Side-chain replacements in a nanobody against a DUF3303 protein

The target is a DUF3303 domain-containing protein from Frankiaceae: MATYILCHRHEPAECRFAFAAWRGFDSPLRHGRALASCGRNGQAADARHTIFWTVEAADASAALGYLPAYLTSRTEVVHVAEVPIP

The starting nanobody, numbered sequentially along its chain: QVQLVESGGGLAKPGGSLRLSCVATGTVSSSSIMGWYRQAPGKDRELVAEIDGDRDPLYADSVKGRFTISRDDAKNAVYLQMSDLKSEDTAVYYCNIDVSQTLQEFLSGYNYWGQGTRVTVSS

Predicted structure:
């Protein structure tokens, strides 16, 4: 098991679809909380919304399995670990 | 209470077309969000298309350019025109109507499902 950050991005026009995609999907992430930037960046150059989850999984493919299909194709998976800051 | 009746499923050949219909009974406003979802055997249900009034619809990547969602508010109906069908489109298709009036209700799942209509695409 390792720790992954799921970094999801979508265009503002897709925002409701990104949340509606959870309907009927079985996941431990449902009904929980995530950190999201939705509605904060209306600028054309940086208009994309972001949502982040931290998950424990065996590998990157298993980490993406926490998300419904629409979200997986729009999500970067980052393998992370705690590091000391000097 | 809202009750949904889906129809239009059936057997199609690859490259073929089907038109799914979903008619709602009960009180449904023009501000309701209507969508189609599908569930293939052994898979989770996935969002296919969604429409919010007469605004531009949204689609799953796998169906863009092949499927068209539309609605008829006078009939409390939502439709899915399916063209250029592929074997991977084989699934039970479900209609969903979200009657939420606030973001909190939307995120809490204030919505209704139909019983599903089966679509099979086989050579």
């Amino acid at each position: 098991m390792a720790t992954y950050i799921l970094c999801h991005r979508h265009e503002p026009a897709e925002c409701r679809f990104a949340f509606a995609a959870w309907r009927g999907f079985d996941s431990p992430l449902r009904h929980g909380r995530a950190l999201a930037s939705c509605g904060r960046n209306g600028q054309a150059a940086d208009a994309r919304h972001t949502i982040f989850w931290t998950v424990e999984a065996a590998d990157a493919s298993a980490a993406l399995g926490y998300l419904p299909a629409y979200l997986t194709s729009r999500t970067e998976v980052v393998h992370v670990a705690e590091v000391p800051i000097p | 209470q809202v009750q949904l009746v889906e129809s239009g499923g059936g057997l199609a050949k690859p490259g073929g077309s089907l038109r799914l219909s979903c008619v709602a009974t009960g009180t449904v406003s023009s501000s309701s969000i209507m969508g189609w979802y599908r569930q293939a055997p052994g898979k989770d249900r996935e969002l296919v298309a969604e429409i919010d009034g007469d605004r531009d619809p949204l689609y799953a990547d796998s169906v863009k350019g092949r499927f068209t969602i539309s609605r008829d508010d006078a009939k409390n109906a939502v439709y899915l025109q399916m063209s250029d069908l592929k074997s991977e489109d084989t699934a039970v298709y479900y209609c969903n109507i979200d009657v939420s009036q606030t973001l909190q209700e939307f995120l809490s799942g204030y919505n209704y499902w139909g019983q599903g209509t089966r679509v099979t695409v086989s050579s």

All structures and outcomes here are a model's predictions, not laboratory measurements.

1. N96F/F106Y alters the binder's CDR3, where Asn96 hydrogen-bonds to target Arg23 and Phe106 lies against target Arg16, Phe19, Ala20 and Arg23. By the model, this design is much less likely to bind than the starting nanobody, which remains the incumbent. No reliable pose emerges. Phenylalanine cannot supply the hydrogen bond at 96, which may matter, but the two replacements cannot be judged separately.

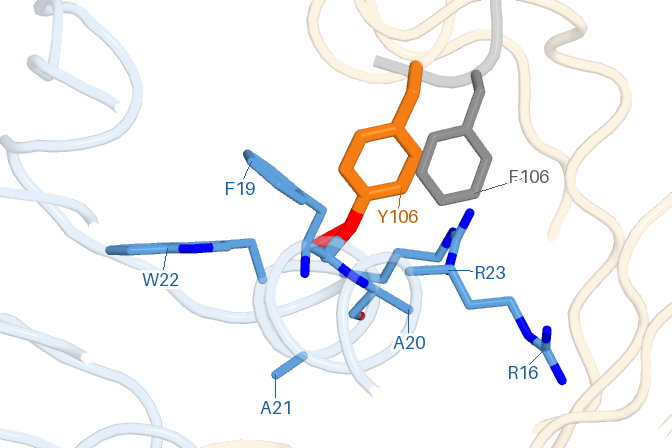
F106Y is shown near target Arg16, Phe19, Ala20 and Arg23, with the old side chain gray, the new one orange and target residues blue. Dashes in these pictures mark polar contacts in a single prediction; the text follows the consensus of the predictions, so the two can differ.

2. D98E/N111Q lengthens two CDR3 side chains that rest against target Arg23, with which Asp98 also forms a salt bridge. Predicted binding becomes less likely, and the model cannot place the binder with confidence. Both replacements keep their functional groups, so reach may matter here as well as chemistry.

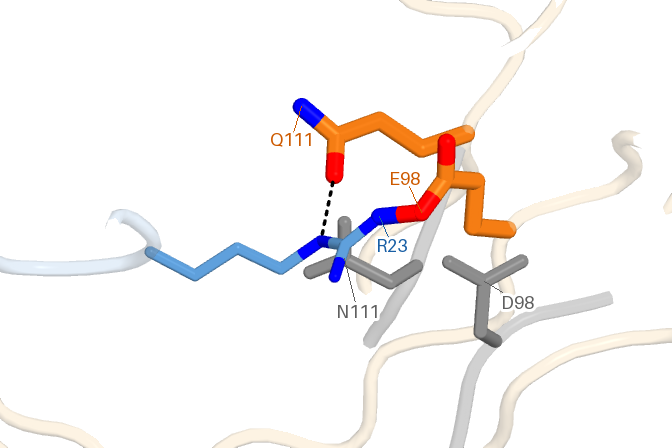
D98E and N111Q are shown with target Arg23.

3. S31D/F106M changes Ser31 in CDR1, which has no lasting contact with the target, and Phe106, which covers the patch from target Arg16 to Arg23. The model rates the design less likely to bind. Its pose is uncertain. Flexible methionine may fill the patch less well than a ring, though the added charge could also be responsible.

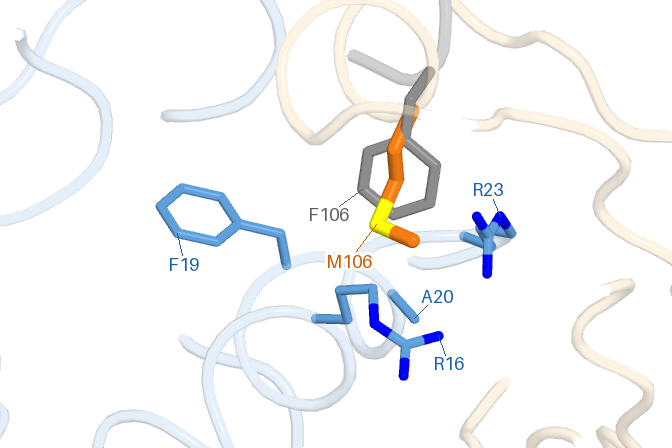
F106M is shown with target Arg16, Phe19, Ala20 and Arg23.

4. I33D/N96Y replaces CDR1's Ile33, which leans on target Arg16, and Asn96, a hydrogen-bond partner of target Arg23. This design is less likely to bind, by the model, and has no dependable pose. Aspartate might seem a natural match for arginine, but it gives up nonpolar surface, and tyrosine may crowd position 96.

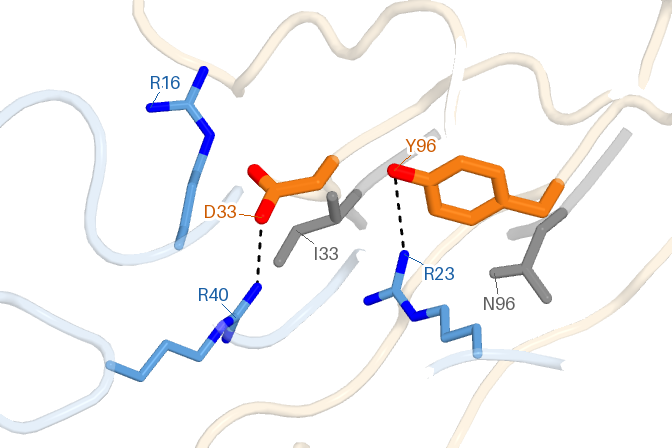
I33D and N96Y are shown with target Arg16, Arg23 and Arg40.

5. L58V/Y59W changes neighbours in CDR2: Leu58 sits against target Phe17, while Tyr59 only grazes target Phe17 and Tyr70. The predicted chance of binding falls. With no trustworthy pose, one can only suggest that the shorter valine or the bulkier tryptophan disturbs the fit around target Phe17.

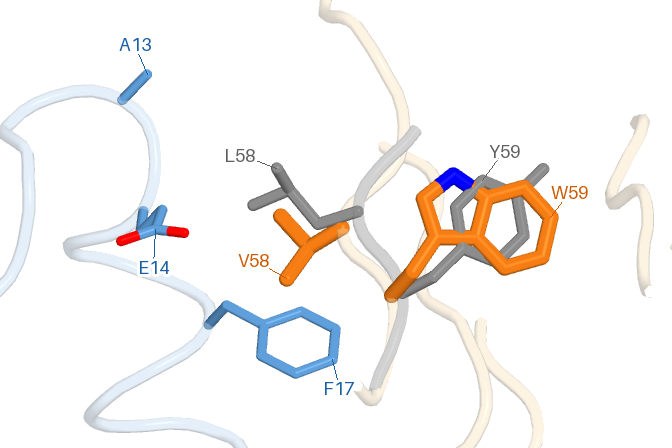
L58V and Y59W, laid onto the earlier design's pose, are shown with target Ala13, Glu14 and Phe17.

6. L58D/N96G removes the leucine beside target Phe17 and the asparagine bonded to target Arg23. Binding is much less likely, in the model's view, and no convincing pose is found. A carboxylate is probably a poor partner for the aromatic ring, and glycine has no side chain to offer the arginine.

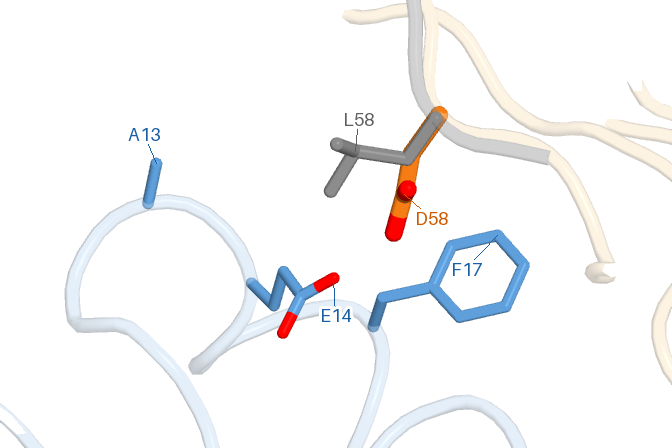
L58D, laid onto the earlier design's pose, is shown with target Ala13, Glu14 and Phe17.

7. T102S/Q104E alters two CDR3 residues, neither in regular contact with the target. The model finds this design more likely to bind, and it becomes the incumbent, carrying both replacements forward. Ser102 and Glu104 make no consistent contact either, so the contacts do not explain the gain.

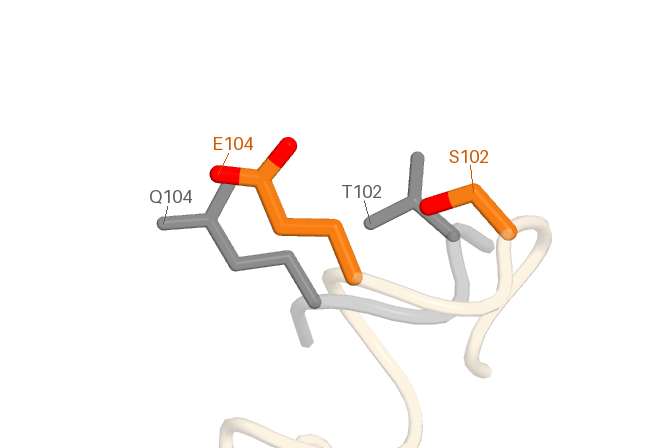
T102S and Q104E are shown, with no target residue close enough to draw.

8. I33W/E50N replaces Ile33, next to target Arg16, and CDR2's Glu50, which in the incumbent rests on target Phe17. By the model, binding is more likely, and both replacements pass into the new incumbent. Trp33 spans target Arg16 and Ala20, while Asn50 stays against target Phe17. The binder's Phe106 trades contact with target Phe19 for packing and a backbone hydrogen bond with target Arg23, against which Asp98 no longer packs. The broad indole may cover the helix better, although neutralizing position 50 could contribute too.

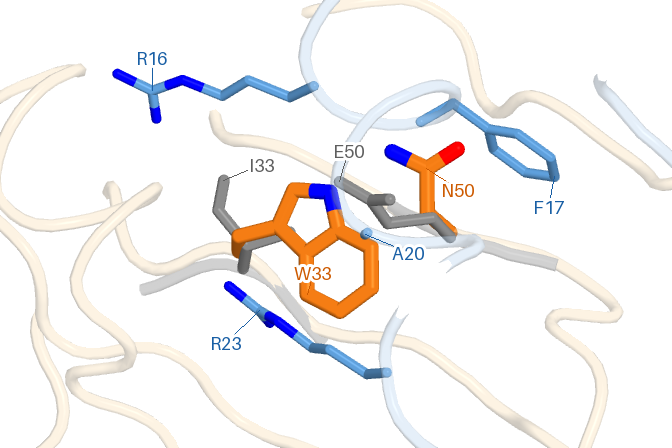
I33W and E50N are shown with target Arg16, Phe17, Ala20 and Arg23.

9. L58G/N111R changes Leu58, now against target Glu14 and Phe17, and Asn111, against target Arg23. The design is predicted to be much less likely to bind than the incumbent. Gly58 scarcely reaches target Phe17, Arg111 brings a positive charge alongside target Arg23, and Trp33 loses target Ala20. Lost packing and repulsion are both plausible causes.

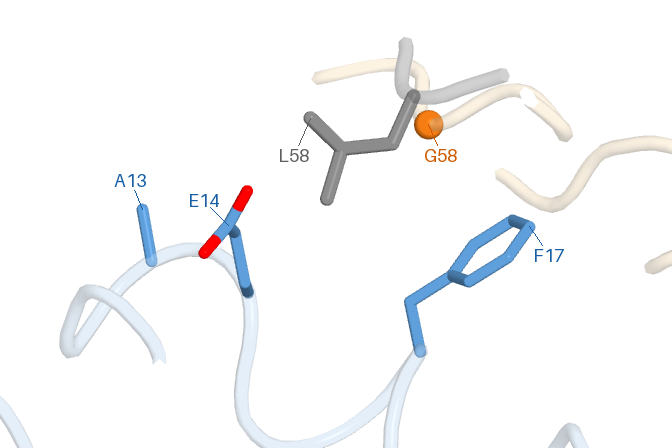
L58G is shown with target Ala13, Glu14 and Phe17.

10. L58V/Y59L again changes the leucine on target Glu14 and Phe17 and the tyrosine that brushes target Phe17 and Tyr70. The model considers binding much less likely. Val58 meets target Phe17 and Tyr70 but misses Glu14, and Leu59 has no persistent contact. Nonpolar character alone seems insufficient for this pair of positions.

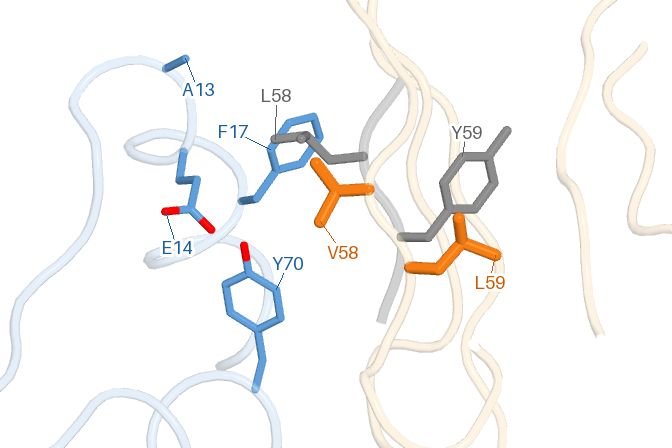
L58V and Y59L are shown with target Ala13, Glu14, Phe17 and Tyr70.

11. L58Y/S102G puts a ring in place of the leucine on target Glu14 and Phe17, and removes a serine that now skims target Arg16. This design is much less likely to bind, by the model. Yet Tyr58 keeps both contacts and adds a hydrogen bond to the backbone of target Ala13, while Gly102 loses touch with the target. The contacts offer little explanation; glycine may loosen CDR3.

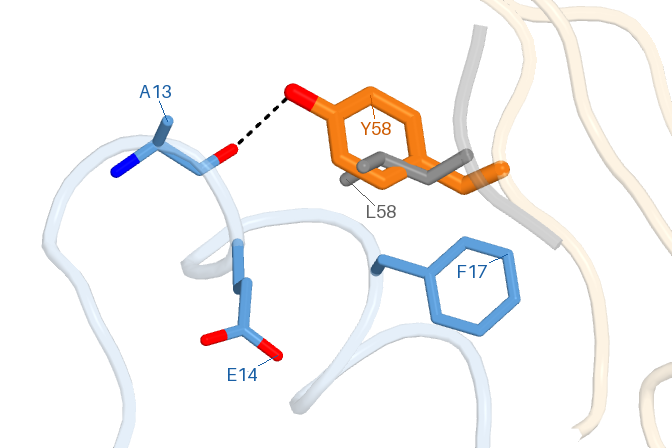
L58Y is shown with target Ala13, Glu14 and Phe17.

12. L58W/S102G replaces the same leucine, on target Glu14 and Phe17, and the same serine, near target Arg16. Modelled binding is much less likely than for the incumbent, and the pose is unresolved. Tryptophan may be too large, but this design shares Gly102 with the previous one, so the rings cannot be blamed alone.

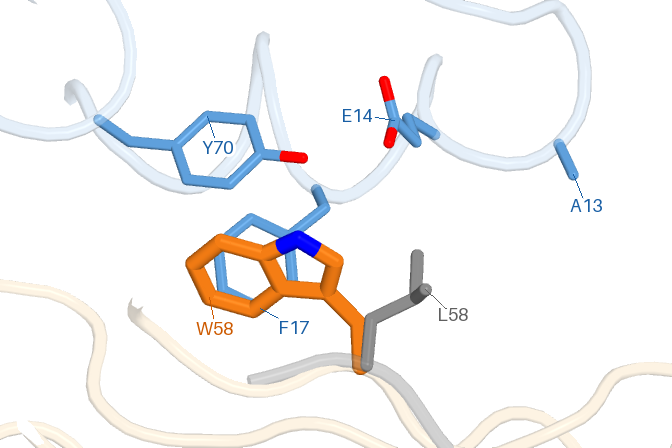
L58W, laid onto the earlier design's pose, is shown with target Ala13, Glu14, Phe17 and Tyr70.

13. D52R/E104D reverses the charge of CDR2's Asp52, which forms a salt bridge with target Arg16, and shortens Glu104, which has no regular contact. The model judges binding much less likely. Neither new residue engages the target. The binder's Asp98 picks up a salt bridge to target Arg16, but Asn96, Trp33 and Leu58 lose their links to target Arg23, Ala20 and Glu14, respectively. The charge reversal is the likelier cause.

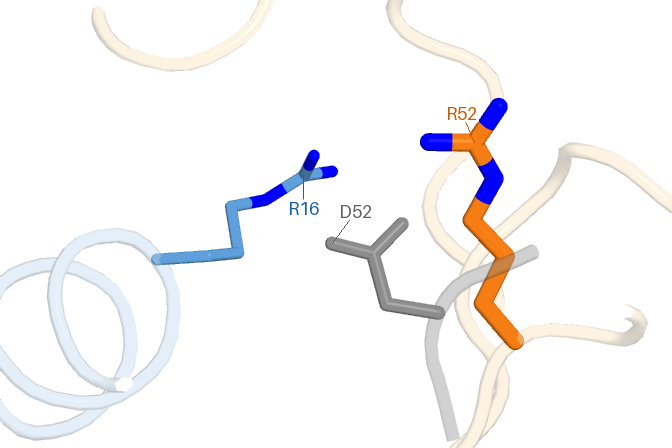
D52R is shown with target Arg16.

14. Y59L/D98N changes Tyr59, lightly touching target Phe17 and Tyr70, and Asp98, salt-bridged to target Arg23. By the model, the design is much less likely to bind. Leu59 just reaches target Phe17, and Asn98 only grazes target Arg23, which now hydrogen-bonds to the binder's Asn111 instead of Asn96. Losing the charge probably hurts, although Y59L also appeared in unfavorable design 10.

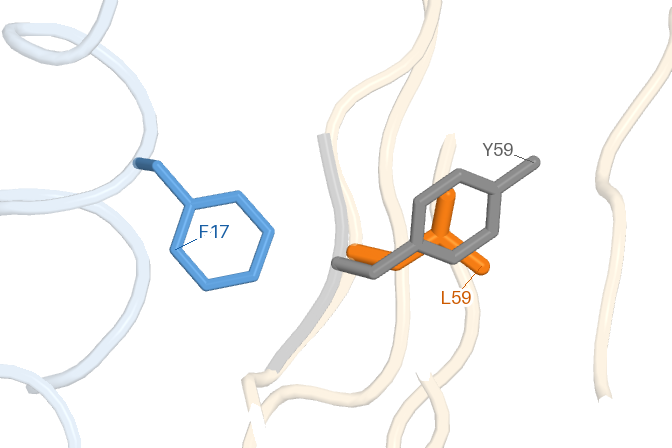
Y59L is shown with target Phe17.

15. N96E/F106D introduces acids at Asn96, hydrogen-bonded to target Arg23, and Phe106, which contacts target Arg16, Ala20 and Arg23. Binding is predicted to be less likely. Glu96 does form a salt bridge with target Arg23, but Asp106 hardly meets that residue and loses the others. The new ion pair apparently fails to repay the lost packing and backbone hydrogen bond.

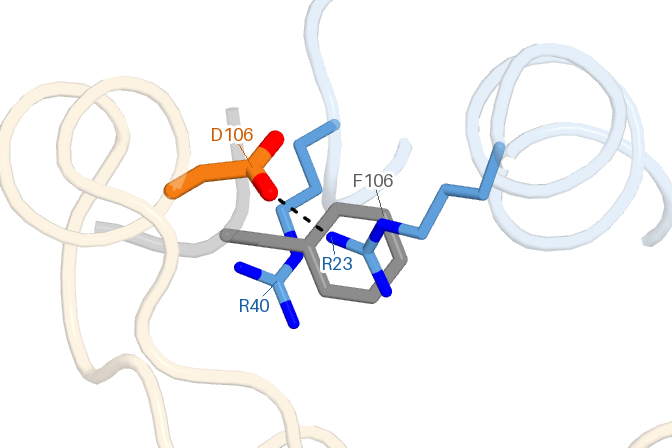
F106D is shown with target Arg23 and Arg40, with the old binder laid onto the new pose.

16. L103A/F106R replaces CDR3's Leu103, which brushes target Arg16, and Phe106, which lies on target Arg16, Ala20 and Arg23. The model finds the design about as likely to bind as the incumbent, which stays. Ala103 makes no lasting contact, and Arg106 sits near the like charge of target Arg23. Several other contacts lapse, but the binder's Asn50 and Asp52 close in on target Arg16, with Asn50 forming a hydrogen bond. This rearrangement may compensate for losing the ring.

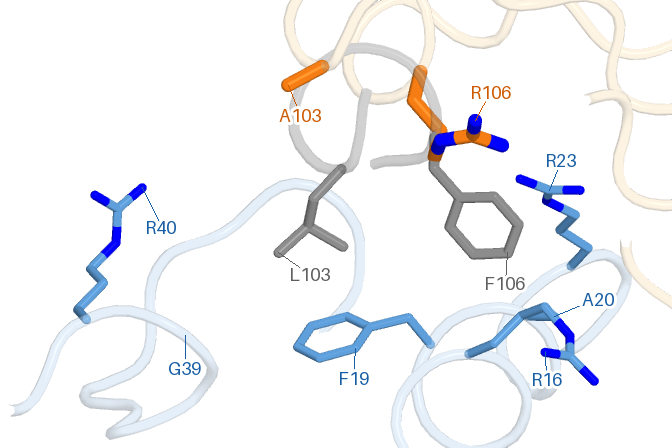
L103A and F106R are shown with target Arg16, Phe19, Ala20, Arg23 and Arg40.

17. D98L/S102N replaces the aspartate paired with target Arg23 and the serine at the edge of target Arg16. The computed likelihood of binding drops. Leu98 makes only glancing contact with target Arg23, and Asn102 none that persists. Together with the glutamate and asparagine variants, this suggests that position 98 favors a short acidic side chain.

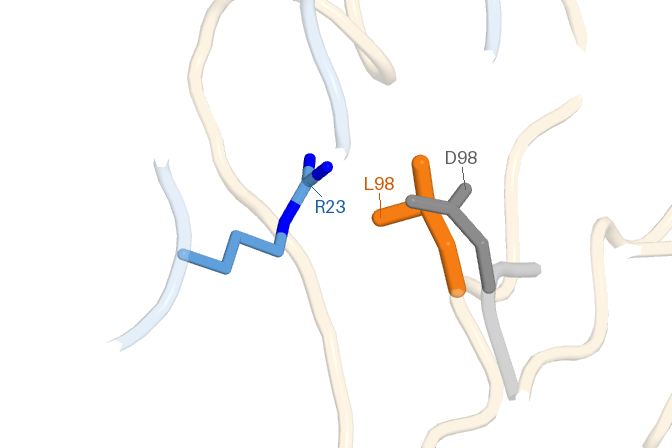
D98L is shown with target Arg23.

18. Y59D/F106Y changes Tyr59, at the fringe of target Phe17 and Tyr70, and Phe106, on target Arg16, Ala20 and Arg23. The design is much less likely to bind, according to the model. Asp59 loses contact, while Tyr106 lies against target Arg16, Phe19 and Arg23 and hydrogen-bonds to the backbone of target Arg16 and Ala20. Those bonds may not repay burying a hydroxyl, or Tyr59 may be needed to support CDR2.

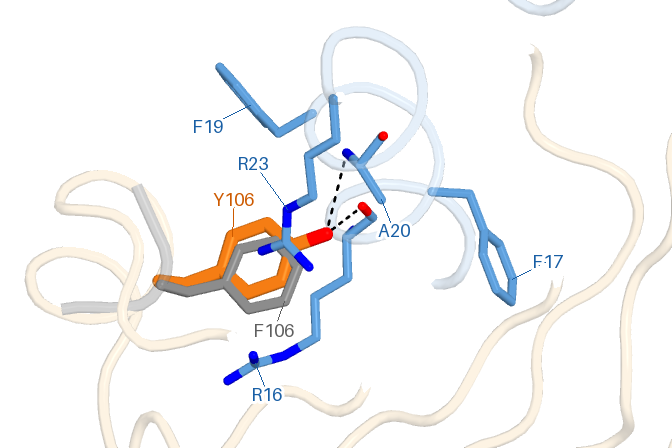
F106Y is shown with target Arg16, Phe17, Phe19, Ala20 and Arg23.

19. M34K/Q101R places positive charges at Met34 in CDR1 and Gln101 in CDR3, neither of which contacts the target consistently. By the model, this design is more likely to bind, and it becomes the incumbent. The new side chains also stay clear of the target, but Asp98 regains its packing against target Arg23. Any effect is presumably indirect, and the contacts do not reveal which replacement matters.

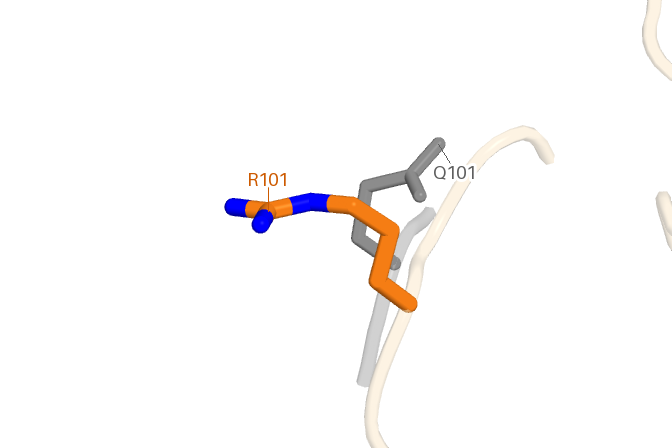
Q101R is shown, with no target residue close enough to draw.

Design 19 is the best overall. It carries I33W/M34K/E50N/Q101R/T102S/Q104E, has a confidently predicted interface, and is much more likely to bind than the starting nanobody, by the model.

Its sequence is: QVQLVESGGGLAKPGGSLRLSCVATGTVSSSSWKGWYRQAPGKDRELVANIDGDRDPLYADSVKGRFTISRDDAKNAVYLQMSDLKSEDTAVYYCNIDVSRSLEEFLSGYNYWGQGTRVTVSS

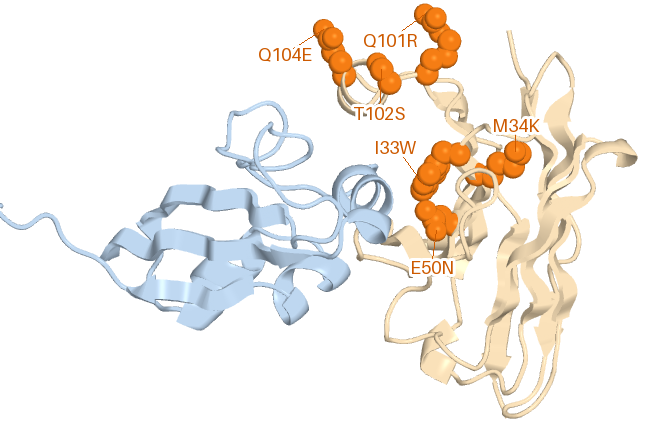
The final complex is shown with the target pale blue, the binder pale orange and side chains that differ from the start as orange spheres.

The predictions favor a binder that surrounds target Arg23 with a short acid at 98, small amides at 96 and 111, and the framework rings Tyr37 and Trp113. At target Arg16, they favor an acid at binder position 52 and tryptophan at 33, the latter introduced together with Asn50. Phe106 covers the helix between these arginines, although an arginine there is tolerated alongside L103A.

Target Phe17 is best matched by the binder's Leu47, Asn50 and Leu58, with Tyr59 retained nearby. Other framework contacts, never varied here, complete the predicted interface: Tyr37 hydrogen-bonds to the backbone of target Ala20, Asp44 and Arg45 meet the target loop from Gly24 to Asp26, and Asp61 pairs with target Ser73 and Arg74.

The predictions disfavor positive charge at binder positions 52 and 111, loss or lengthening of the acid at 98, and every replacement tried at 58, 59 and 96. Because replacements always come in pairs, these preferences are inferences. An extra hydrogen bond or salt bridge does not ensure better predicted binding, and gains can come from positions that make no direct contact with the target.